Researcher: What surface does this binder cover?

Modeller: It lies across several helices and a proline-rich loop of a Zf-HC2 domain-containing protein from Myxococcales, possibly one domain of a longer chain. Every structure and outcome here is inferred from a computed model of the complex, not measured.

Researcher: The target sequence is: MTLMTCQELIEQFLADYVDDSLELGVRARFDEHLSLCPACVDYLETYRQTIALARAAGTPAPEDPMPDPEVIEAIVSLLREQAER

The starting design, a 94-residue minibinder, is: SMSPDEFKIFLLNELIKNFPRLFRENGREAEEAGDLRRIKYLIRFGKALREAVEELVEEFAGDPGVVRALRNFIRDLDEIIAEHEAIRDRLEAA

Structure prediction before any mutation:
């Protein structure tokens, strides 16, 4: 059995996994990889945070036209954490 | 097959691709909705984020792979800001 690689998981299947749109057999292979690879588990969480931060970046507060500094700092922290490993 | 340093840069580059893609989608949604307030906010947000990431580039000045990845992020942000400015101009002209 050929195991799903980290690169294959991240490049080809991650978005569909998060959208819950992977075929059953592919999802099972994805889950098996996650059980063996902490780096991919960490990156899956990072990916989910990226989606949430992009949504927050696109959603202005009703009465405040200025960029939310907390959202900006969260994005910078995510980049810094990934750069540091 | 990838060394630890290569895998670090690979993951950083993936993150750097994902946020700009989603941020560009925010602008397309604003244009489809005719939402001038939102597109103006996105322009301000993009510029503020760009400044913050420039500071991050300085923080990692000793790591050329990280600097290159962060500068690609800034380049993508600059493209998206310009796209959002064009959207704003179209909405104001309508």
């Amino acid at each position: 059995m050929t195991l799903m690689t980290c690169q294959e998981l991240i490049e080809q299947f991650l978005a569909d996994y998060v959208d819950d749109s992977l075929e059953l057999g592919v999802r099972a292979r994805f889950d098996e990889h996650l059980s063996l690879c902490p780096a991919c588990v960490d990156y899956l969480e990072t990916y989910r945070q990226t989606i949430a931060l992009a949504r927050a970046a696109g959603t202005p507060a009703p009465e405040d036209p200025m960029p939310d500094p907390e959202v900006i700092e969260a994005i910078v922290s995510l980049l810094r954490e990934q750069a540091e490993r | 097959s990838m060394s630890p340093d290569e895998f670090k840069i690979f993951l950083l580059n993936e993150l750097i691709k994902n946020f700009p893609r989603l941020f560009r989608e925010n602008g397309r949604e604003a244009e489809e909705a005719g939402d001038l307030r939102r597109i103006k906010y996105l322009i301000r947000f993009g510029k503020a984020l760009r400044e913050a990431v420039e500071e991050l580039v300085e923080e990692f000045a000793g790591d050329p792979g990280v600097v290159r990845a962060l500068r690609n992020f800034i380049r993508d942000l600059d493209e998206i800001i310009a796209e959002h400015e064009a959207i704003r101009d179209r909405l104001e002209a309508a």

Each candidate makes its swaps in the best binder so far, the parent, and is compared with it. The first carries p.Leu15Phe and p.Leu49Val. Leu15, in binder helix 1, makes a backbone hydrogen bond to target Tyr43 and nestles among Thr46, Thr50, Leu78, Leu79 and Gln82. Leu49, in helix 2, touches target Ile75. Tell me whether these swaps affect binding.

Modeller: They seem to: predicted binding weakens greatly. Phe15 loses the hydrogen bond and shifts toward target Leu53, Ala54 and Ile75, while Val49 adds Ile72. The ring may be too bulky for the leucine's niche, though neither swap is tested alone.

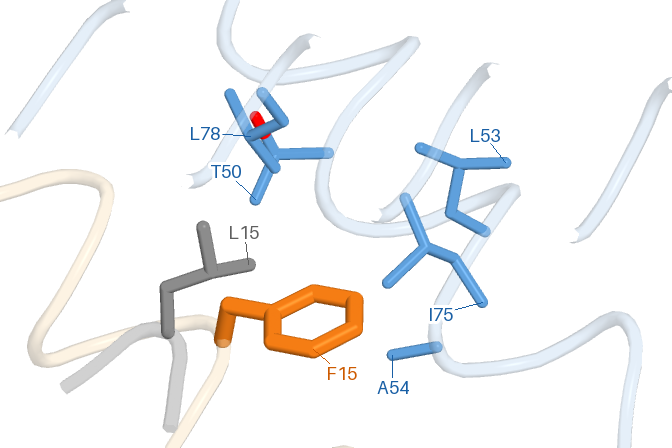
The swap p.Leu15Phe near target Thr50, Leu53, Ala54, Ile75 and Leu78, with the old side chain gray, the new one orange and target residues blue. The close-ups each come from a single predicted structure, whose polar contacts are dashed; some don't hold up in repeat predictions, and the text doesn't count them.

Researcher: Next are p.Phe7Tyr and p.Leu49Ile. Phe7, in helix 1, rests on target Cys6, and Leu49 on Ile75. Is binding preserved?

Modeller: No, it's predicted to fall sharply. Tyr7 keeps Cys6 and Ile49 adds Ile72, but binder residues 15, 19 and 23 each lose a contact. Isoleucine, like valine, branches close to the backbone and may fit position 49 less well than leucine.

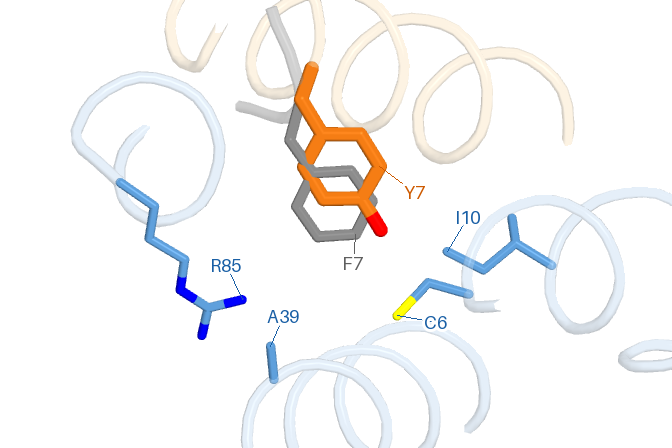
The swap p.Phe7Tyr beside target Cys6, Ile10 and Ala39.

Researcher: Consider p.Phe10Ile and p.Asn26Asp, both in helix 1. Phe10 covers target Gln7, Ile10 and Glu11. Asn26 hydrogen-bonds to the backbone of target Ala54 and touches Gly58. What's the effect?

Modeller: Negative, strongly so in the prediction, which yields no reliable bound arrangement. Isoleucine offers less surface than the ring, and aspartate cannot donate a hydrogen bond as asparagine does. Either could matter.

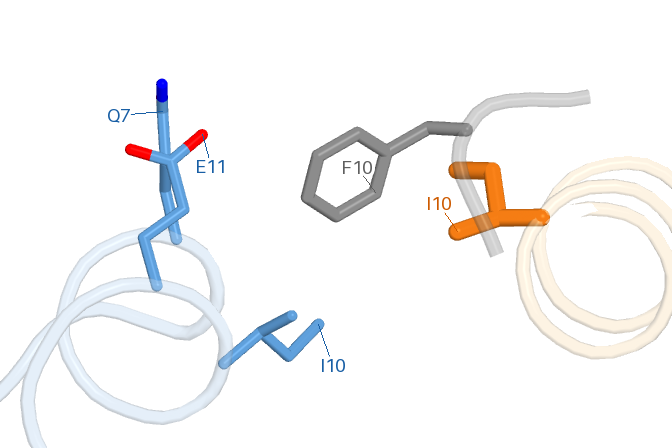
The swap p.Phe10Ile with target Gln7, Ile10 and Glu11.

Researcher: Then come p.Leu12Ser and p.Glu59Lys. Leu12, in helix 1, meets target Gln82 and Ala83. Glu59, in helix 2, forms a salt bridge with target Arg80 but lies near Glu84. How does binding shift, if at all?

Modeller: It's predicted to shift far downward. Ser12 retains only Gln82. Lys59 pairs with Glu84 but puts a positive charge beside Arg80, so lost packing and repulsion may both contribute.

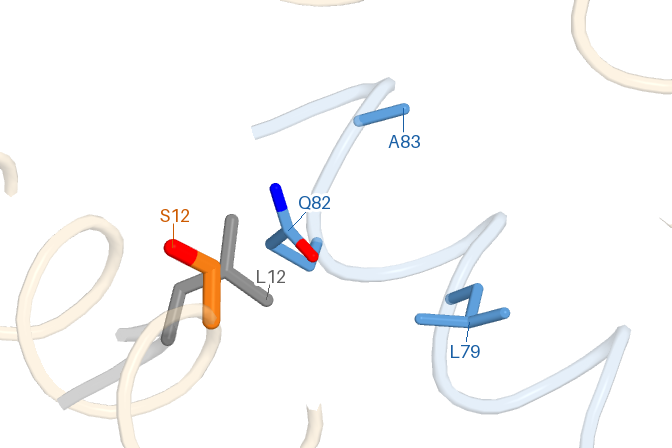
The swap p.Leu12Ser near target Leu79, Gln82 and Ala83.

Researcher: Take p.Phe7Trp, p.Phe10Arg and p.Glu59Gln. The old residues touch target Cys6, the patch around Ile10, and Arg80, respectively. Do these affect binding?

Modeller: They seem to: modelled binding weakens. Trp7 reaches target Ile10 and Ala39, Arg10 forms a salt bridge with Glu11, and Gln59 hydrogen-bonds to Arg80. These gains may not repay losing the ring at 10 and the charge pair at 59.

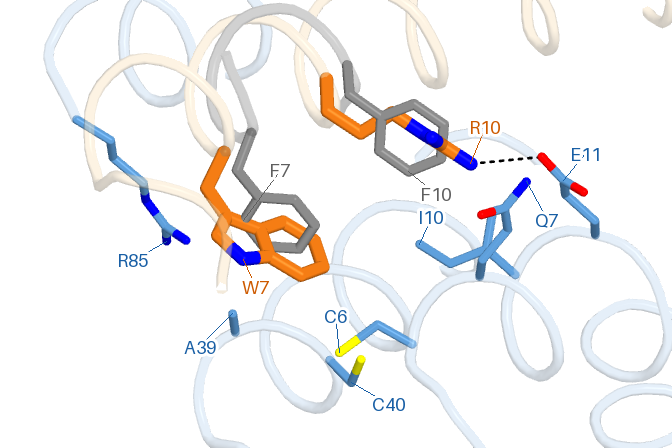
The swaps p.Phe7Trp and p.Phe10Arg among target Cys6, Gln7, Ile10, Glu11 and Ala39.

Researcher: What about p.Met2His and p.Lys8Ala? Met2, in the binder's opening loop, grazes target Gln7, and Lys8, in helix 1, leans on Arg85. Does binding hold up?

Modeller: No, the prediction is that it's reduced. His2 hydrogen-bonds to Gln7 and Ala8 still meets Arg85, but binder Leu15 loses its hold on target Tyr43 and Leu79. The local contacts don't explain that change.

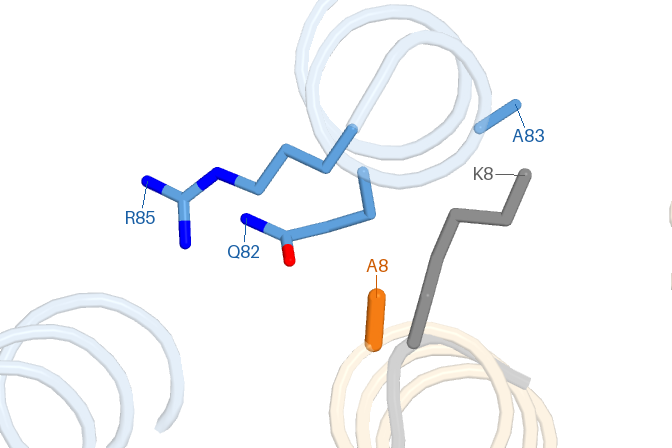
The swap p.Lys8Ala near target Gln82, Ala83 and Arg85.

Researcher: Now p.Glu14Arg, p.Leu22Ala and p.Asn26Gln, all in helix 1. Glu14 touches target Ile10 and Tyr43, close to the like-charged Glu11. Leu22 covers target Ile51 and Ala54, and Asn26 bonds to Ala54's backbone. The effect?

Modeller: Negative, by a wide computed margin. Arg14 keeps both packing partners without bridging to Glu11. Ala22 hardly reaches the target, and Gln26 touches Ala54 and Arg55 without the hydrogen bond. Those two losses probably outweigh any relief of repulsion.

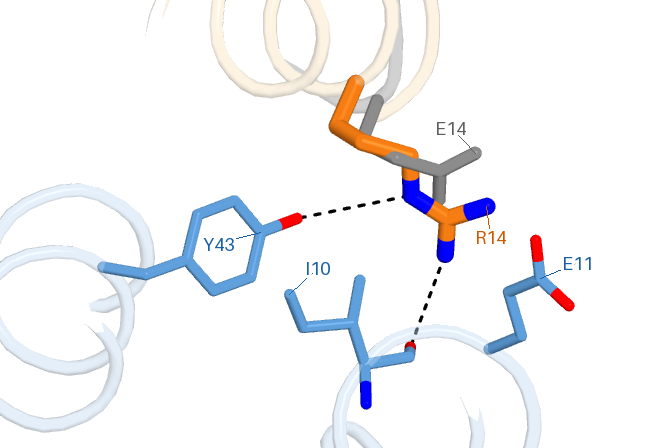
The swap p.Glu14Arg with target Ile10, Glu11 and Tyr43.

Researcher: Another candidate pairs p.Leu22Tyr with p.Asn26Asp, again replacing the residues against target Ile51, Ala54 and Gly58. Which way does binding move, if at all?

Modeller: Steeply downward, according to the model. Tyr22 keeps the leucine's partners and adds Arg55, but Asp26 retains only Gly58. Every candidate replacing Asn26 fares badly, which suggests its hydrogen bond matters, although other swaps always accompany the change.

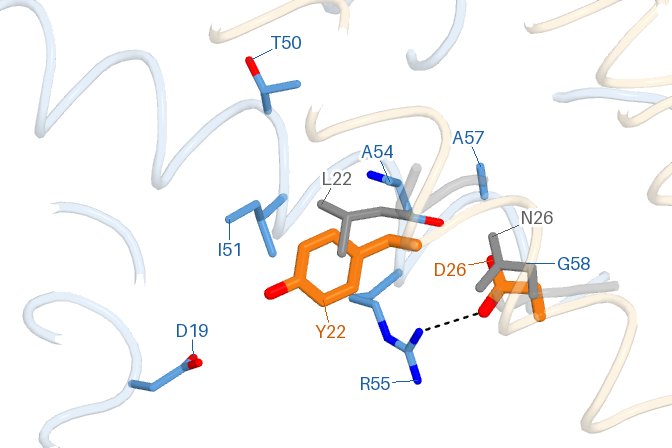
The swaps p.Leu22Tyr and p.Asn26Asp near target Ile51, Ala54, Arg55 and Gly58.

Researcher: In helix 2, take p.Leu42Gln and p.Ala52Asp. Leu42 only brushes target Ala57 and Gly58, as Ala52 does Ile72 and Val76. Tell me whether binding changes.

Modeller: It seems to: predicted binding improves, and this becomes the parent. Gln42 settles against Gly58 and Asp52 against Ile72. An amide may suit the exposed backbone where the target helix ends, but the two swaps can't be separated.

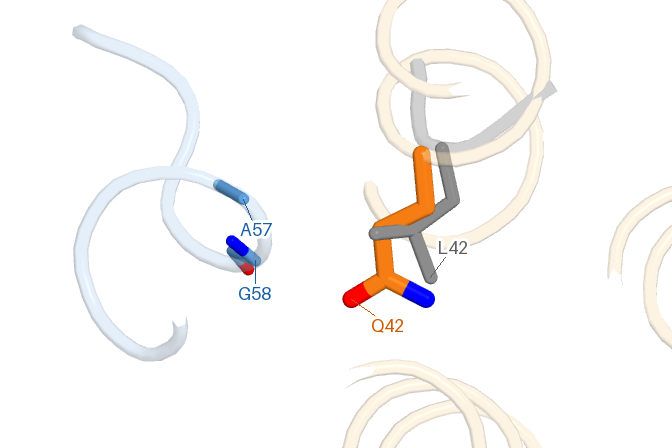
The swap p.Leu42Gln beside target Ala57 and Gly58.

Researcher: On that parent come p.Tyr41Phe and p.Gln42Glu. Tyr41, in helix 2, lies along target loop residues Thr59, Pro60, Pro65, Met66 and Pro67, while Gln42 touches Gly58. Is binding preserved?

Modeller: No, it's predicted to drop heavily, with no dependable placement of the binder. One swap removes a hydroxyl. The other puts a negative charge near backbone carbonyl oxygens, which could repel it.

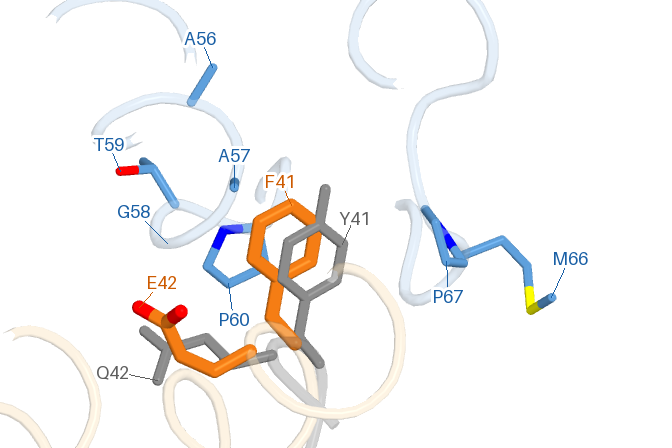
The swaps p.Tyr41Phe and p.Gln42Glu, laid onto the parent's pose, near target Gly58, Thr59, Pro60, Met66 and Pro67.

Researcher: Next are p.Leu12Ile, p.Arg44Met and p.Phe60Tyr. Leu12 meets target Gln82 and Ala83. In helix 2, Arg44 hydrogen-bonds to target Pro65's backbone and touches Pro67, while Phe60 covers Arg80, Ala83 and Glu84. A verdict on the effect?

Modeller: Negative, as modelled. Ile12 and Tyr60 keep their partners, and Tyr60 adds a hydrogen bond to Glu84. Met44 touches only Pro67 and cannot make arginine's bond to the loop, a plausible cause.

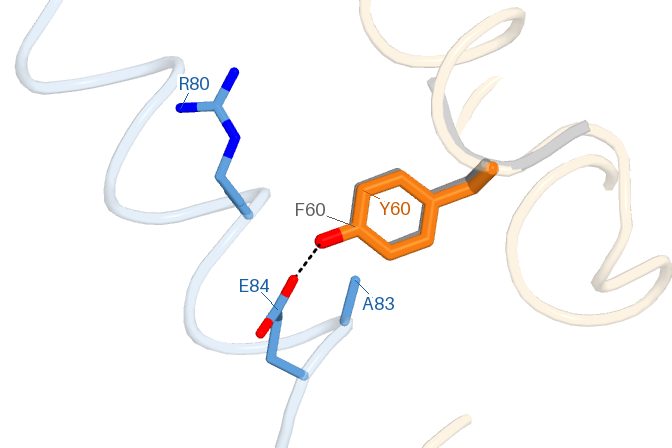
The swap p.Phe60Tyr against target Arg80, Ala83 and Glu84.

Researcher: Suppose p.Tyr41Trp joins p.Glu59Lys, replacing the ring on the target loop and the partner of target Arg80. Does binding shift?

Modeller: It shifts far downward in the prediction. Trp41 gains target Ala57 but loses Met66. Lys59 again sits by Arg80, now without a bridge to Glu84, so charge repulsion is a likely contributor.

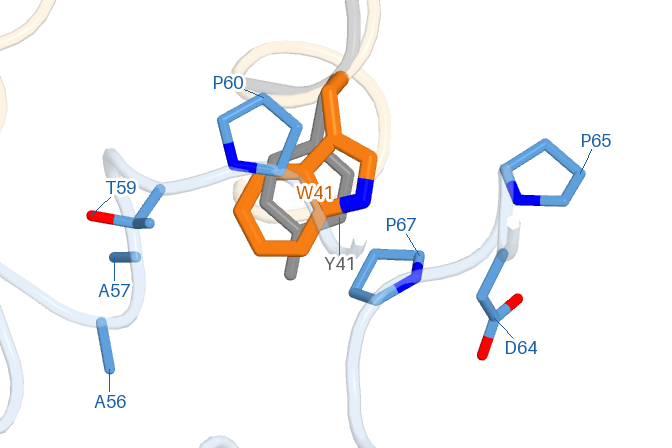
The swap p.Tyr41Trp among target Ala57, Thr59, Pro60, Pro65 and Pro67.

Researcher: Consider p.Glu25Gln, p.Phe45Ala and p.Phe60Met. Glu25, in helix 1, has no stable partner. Phe45, in helix 2, contacts target Ala57, Pro67, Val71, Ile72 and Ile75, and Phe60 covers Arg80, Ala83 and Glu84. Do these alter binding?

Modeller: They seem to: computed binding improves, making this the parent. Gln25 stays free, Ala45 touches only Pro67, and Met60 keeps Arg80 and Glu84. Binder Tyr41 now reaches target Ala57 and Gly58. Removing the ring at 45 may let the loop settle differently, though no swap is isolated.

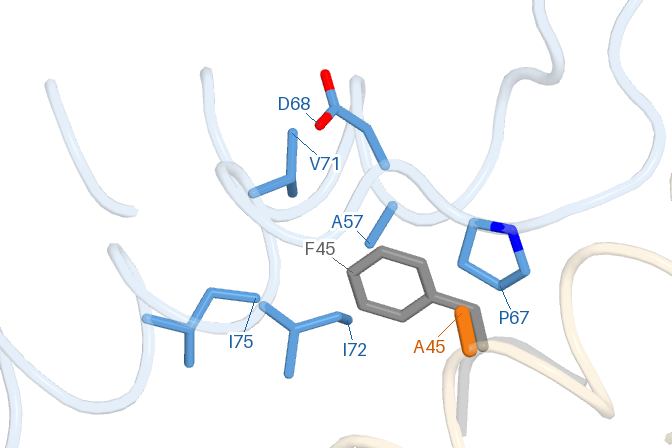
The swap p.Phe45Ala near target Ala57, Pro67, Val71, Ile72 and Ile75.

Researcher: Then p.Met2Gln and p.Arg44Met. Met2 now rests on target Gln7, while Arg44 bonds to Pro65's backbone and touches Met66 and Pro67. Is binding retained?

Modeller: No, it's predicted to be much reduced, and the complex has no trustworthy arrangement. Both candidates with Met44 lose ground, consistent with arginine helping to anchor the loop, though Gln2 may contribute.

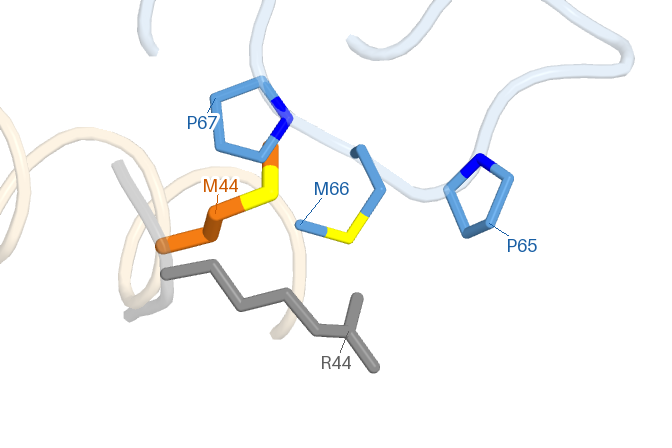
The swap p.Arg44Met, laid onto the parent's pose, beside target Pro65, Met66 and Pro67.

Researcher: What about p.Phe23Asn and p.Glu29Lys, in helix 1? Phe23 touches target Ala54, and Glu29 has no lasting target contact. In a word?

Modeller: Negative, severely so in the model, which cannot place the binder with confidence. A small polar residue at 23 may weaken nonpolar packing, but the old contacts hardly explain so large a loss.

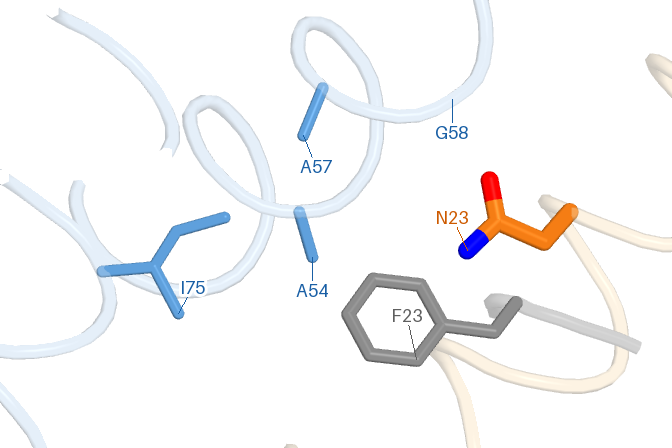
The swap p.Phe23Asn near target Ala54, Ala57, Gly58 and Ile75.

Researcher: Now p.Pro20Ala in helix 1 and p.Gly46Tyr in helix 2. Neither old residue makes steady contact with the target. How does binding shift, if at all?

Modeller: It's predicted to shift upward, and this is the new parent. Ala20 has no target partner and Tyr46 just skims target Ala57, so contacts don't explain the gain. Proline and glycine both tend to destabilize helices, and replacing them may steady the binder.

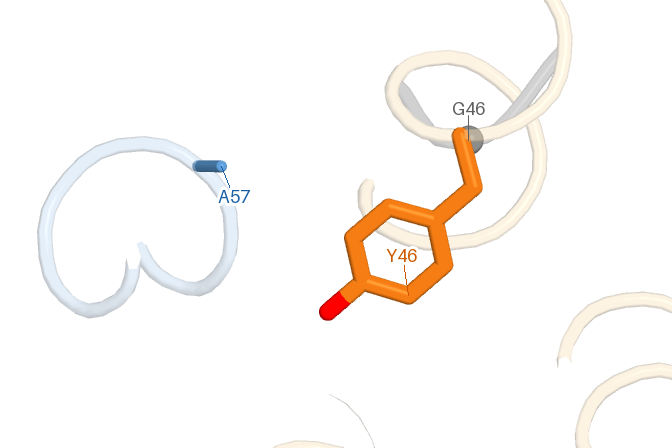
The swap p.Gly46Tyr beside target Ala57.

Researcher: Take p.Tyr41Phe with p.Gln42Asn. In this parent, Tyr41 lines the target loop and hydrogen-bonds to Ala56's backbone, while Gln42 bonds to Gly58's. Tell me whether binding is affected.

Modeller: It doesn't appear to be: predicted binding is about the same, so the parent stays. Both bonds go, but the packing remains, and binder Arg38 gains a bond to Gly58's backbone. The hydroxyl looks dispensable here. That points to Glu42 in the earlier Phe41 candidate, though the parents differ.

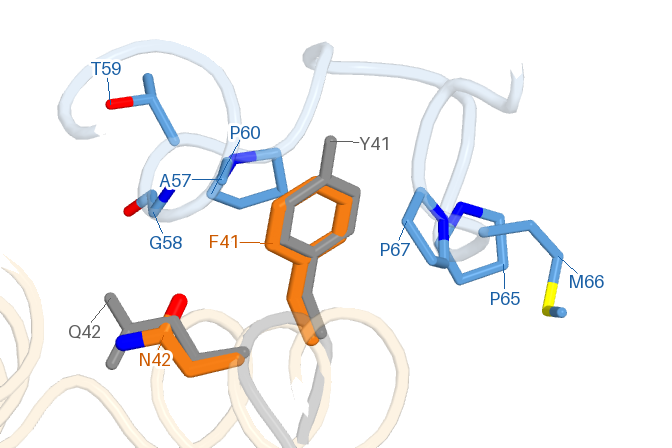
The swaps p.Tyr41Phe and p.Gln42Asn along target Ala57, Gly58, Pro60, Pro65 and Pro67.

Researcher: Consider p.Phe10Val, p.Phe19Met and p.Tyr41Ile. Phe10 covers target Gln7, Ile10 and Glu11. Phe19, in helix 1, meets target Thr50, Ile75 and Leu78, and Tyr41 lines the loop. Is binding preserved?

Modeller: No, modelled binding is reduced. Val10 only grazes Glu11, Met19 trades Leu78 for Ala54, and Ile41 keeps just the prolines at 60, 65 and 67. Smaller side chains probably cannot cover what the rings do at 10 and 41.

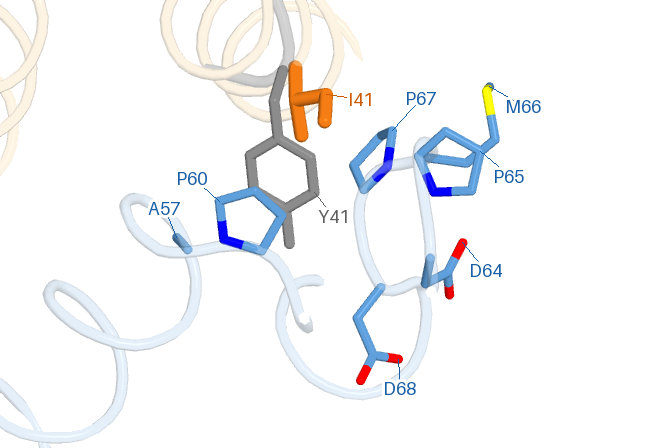
The swap p.Tyr41Ile near target Pro60, Pro65, Met66 and Pro67.

Researcher: Which design comes out best overall?

Modeller: The one carrying p.Pro20Ala, p.Glu25Gln, p.Leu42Gln, p.Phe45Ala, p.Gly46Tyr, p.Ala52Asp and p.Phe60Met. It is predicted to bind far better than the start, with a confidently modelled interface.

Its sequence is: SMSPDEFKIFLLNELIKNFARLFRQNGREAEEAGDLRRIKYQIRAYKALREDVEELVEEMAGDPGVVRALRNFIRDLDEIIAEHEAIRDRLEAA

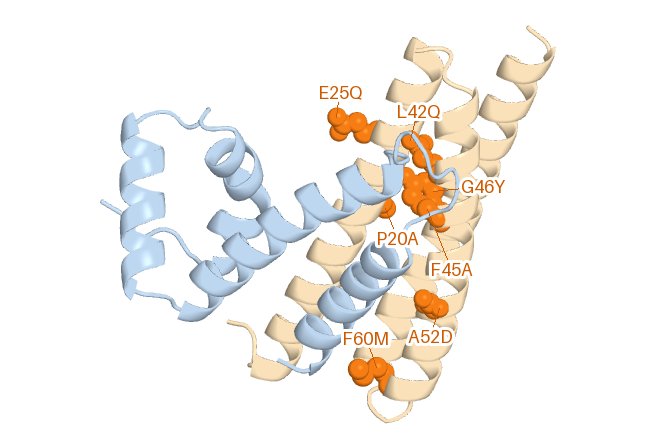
The whole final complex, with the target pale blue, the binder pale orange and side chains that differ from the start as orange spheres.

Researcher: So what does this target want from a binder?

Modeller: The swaps come in groups, so single positions remain inferences. Along binder helix 1, the predictions favor a nonpolar face: phenylalanines at 7, 10, 19 and 23, and leucines at 12, 15 and 22, against the target's helices. Asparagine at 26 supplies a hydrogen bond to target Ala54's backbone.

Along helix 2, they favor tyrosine or phenylalanine at 41 against the proline-rich loop, a neutral amide at 42, and arginine at 44 for target Pro65's backbone. Leucine at 49 suits target Ile75, and glutamate at 59 suits Arg80. Alanine at 45 and methionine at 60 are accommodated, as are replacements for the proline and glycine within the binder's helices.

The predictions argue against acids at binder positions 26 and 42, lysine at 59, methionine at 44, extra bulk at 15, valine or isoleucine at 49, and giving up the rings at 10 and 41.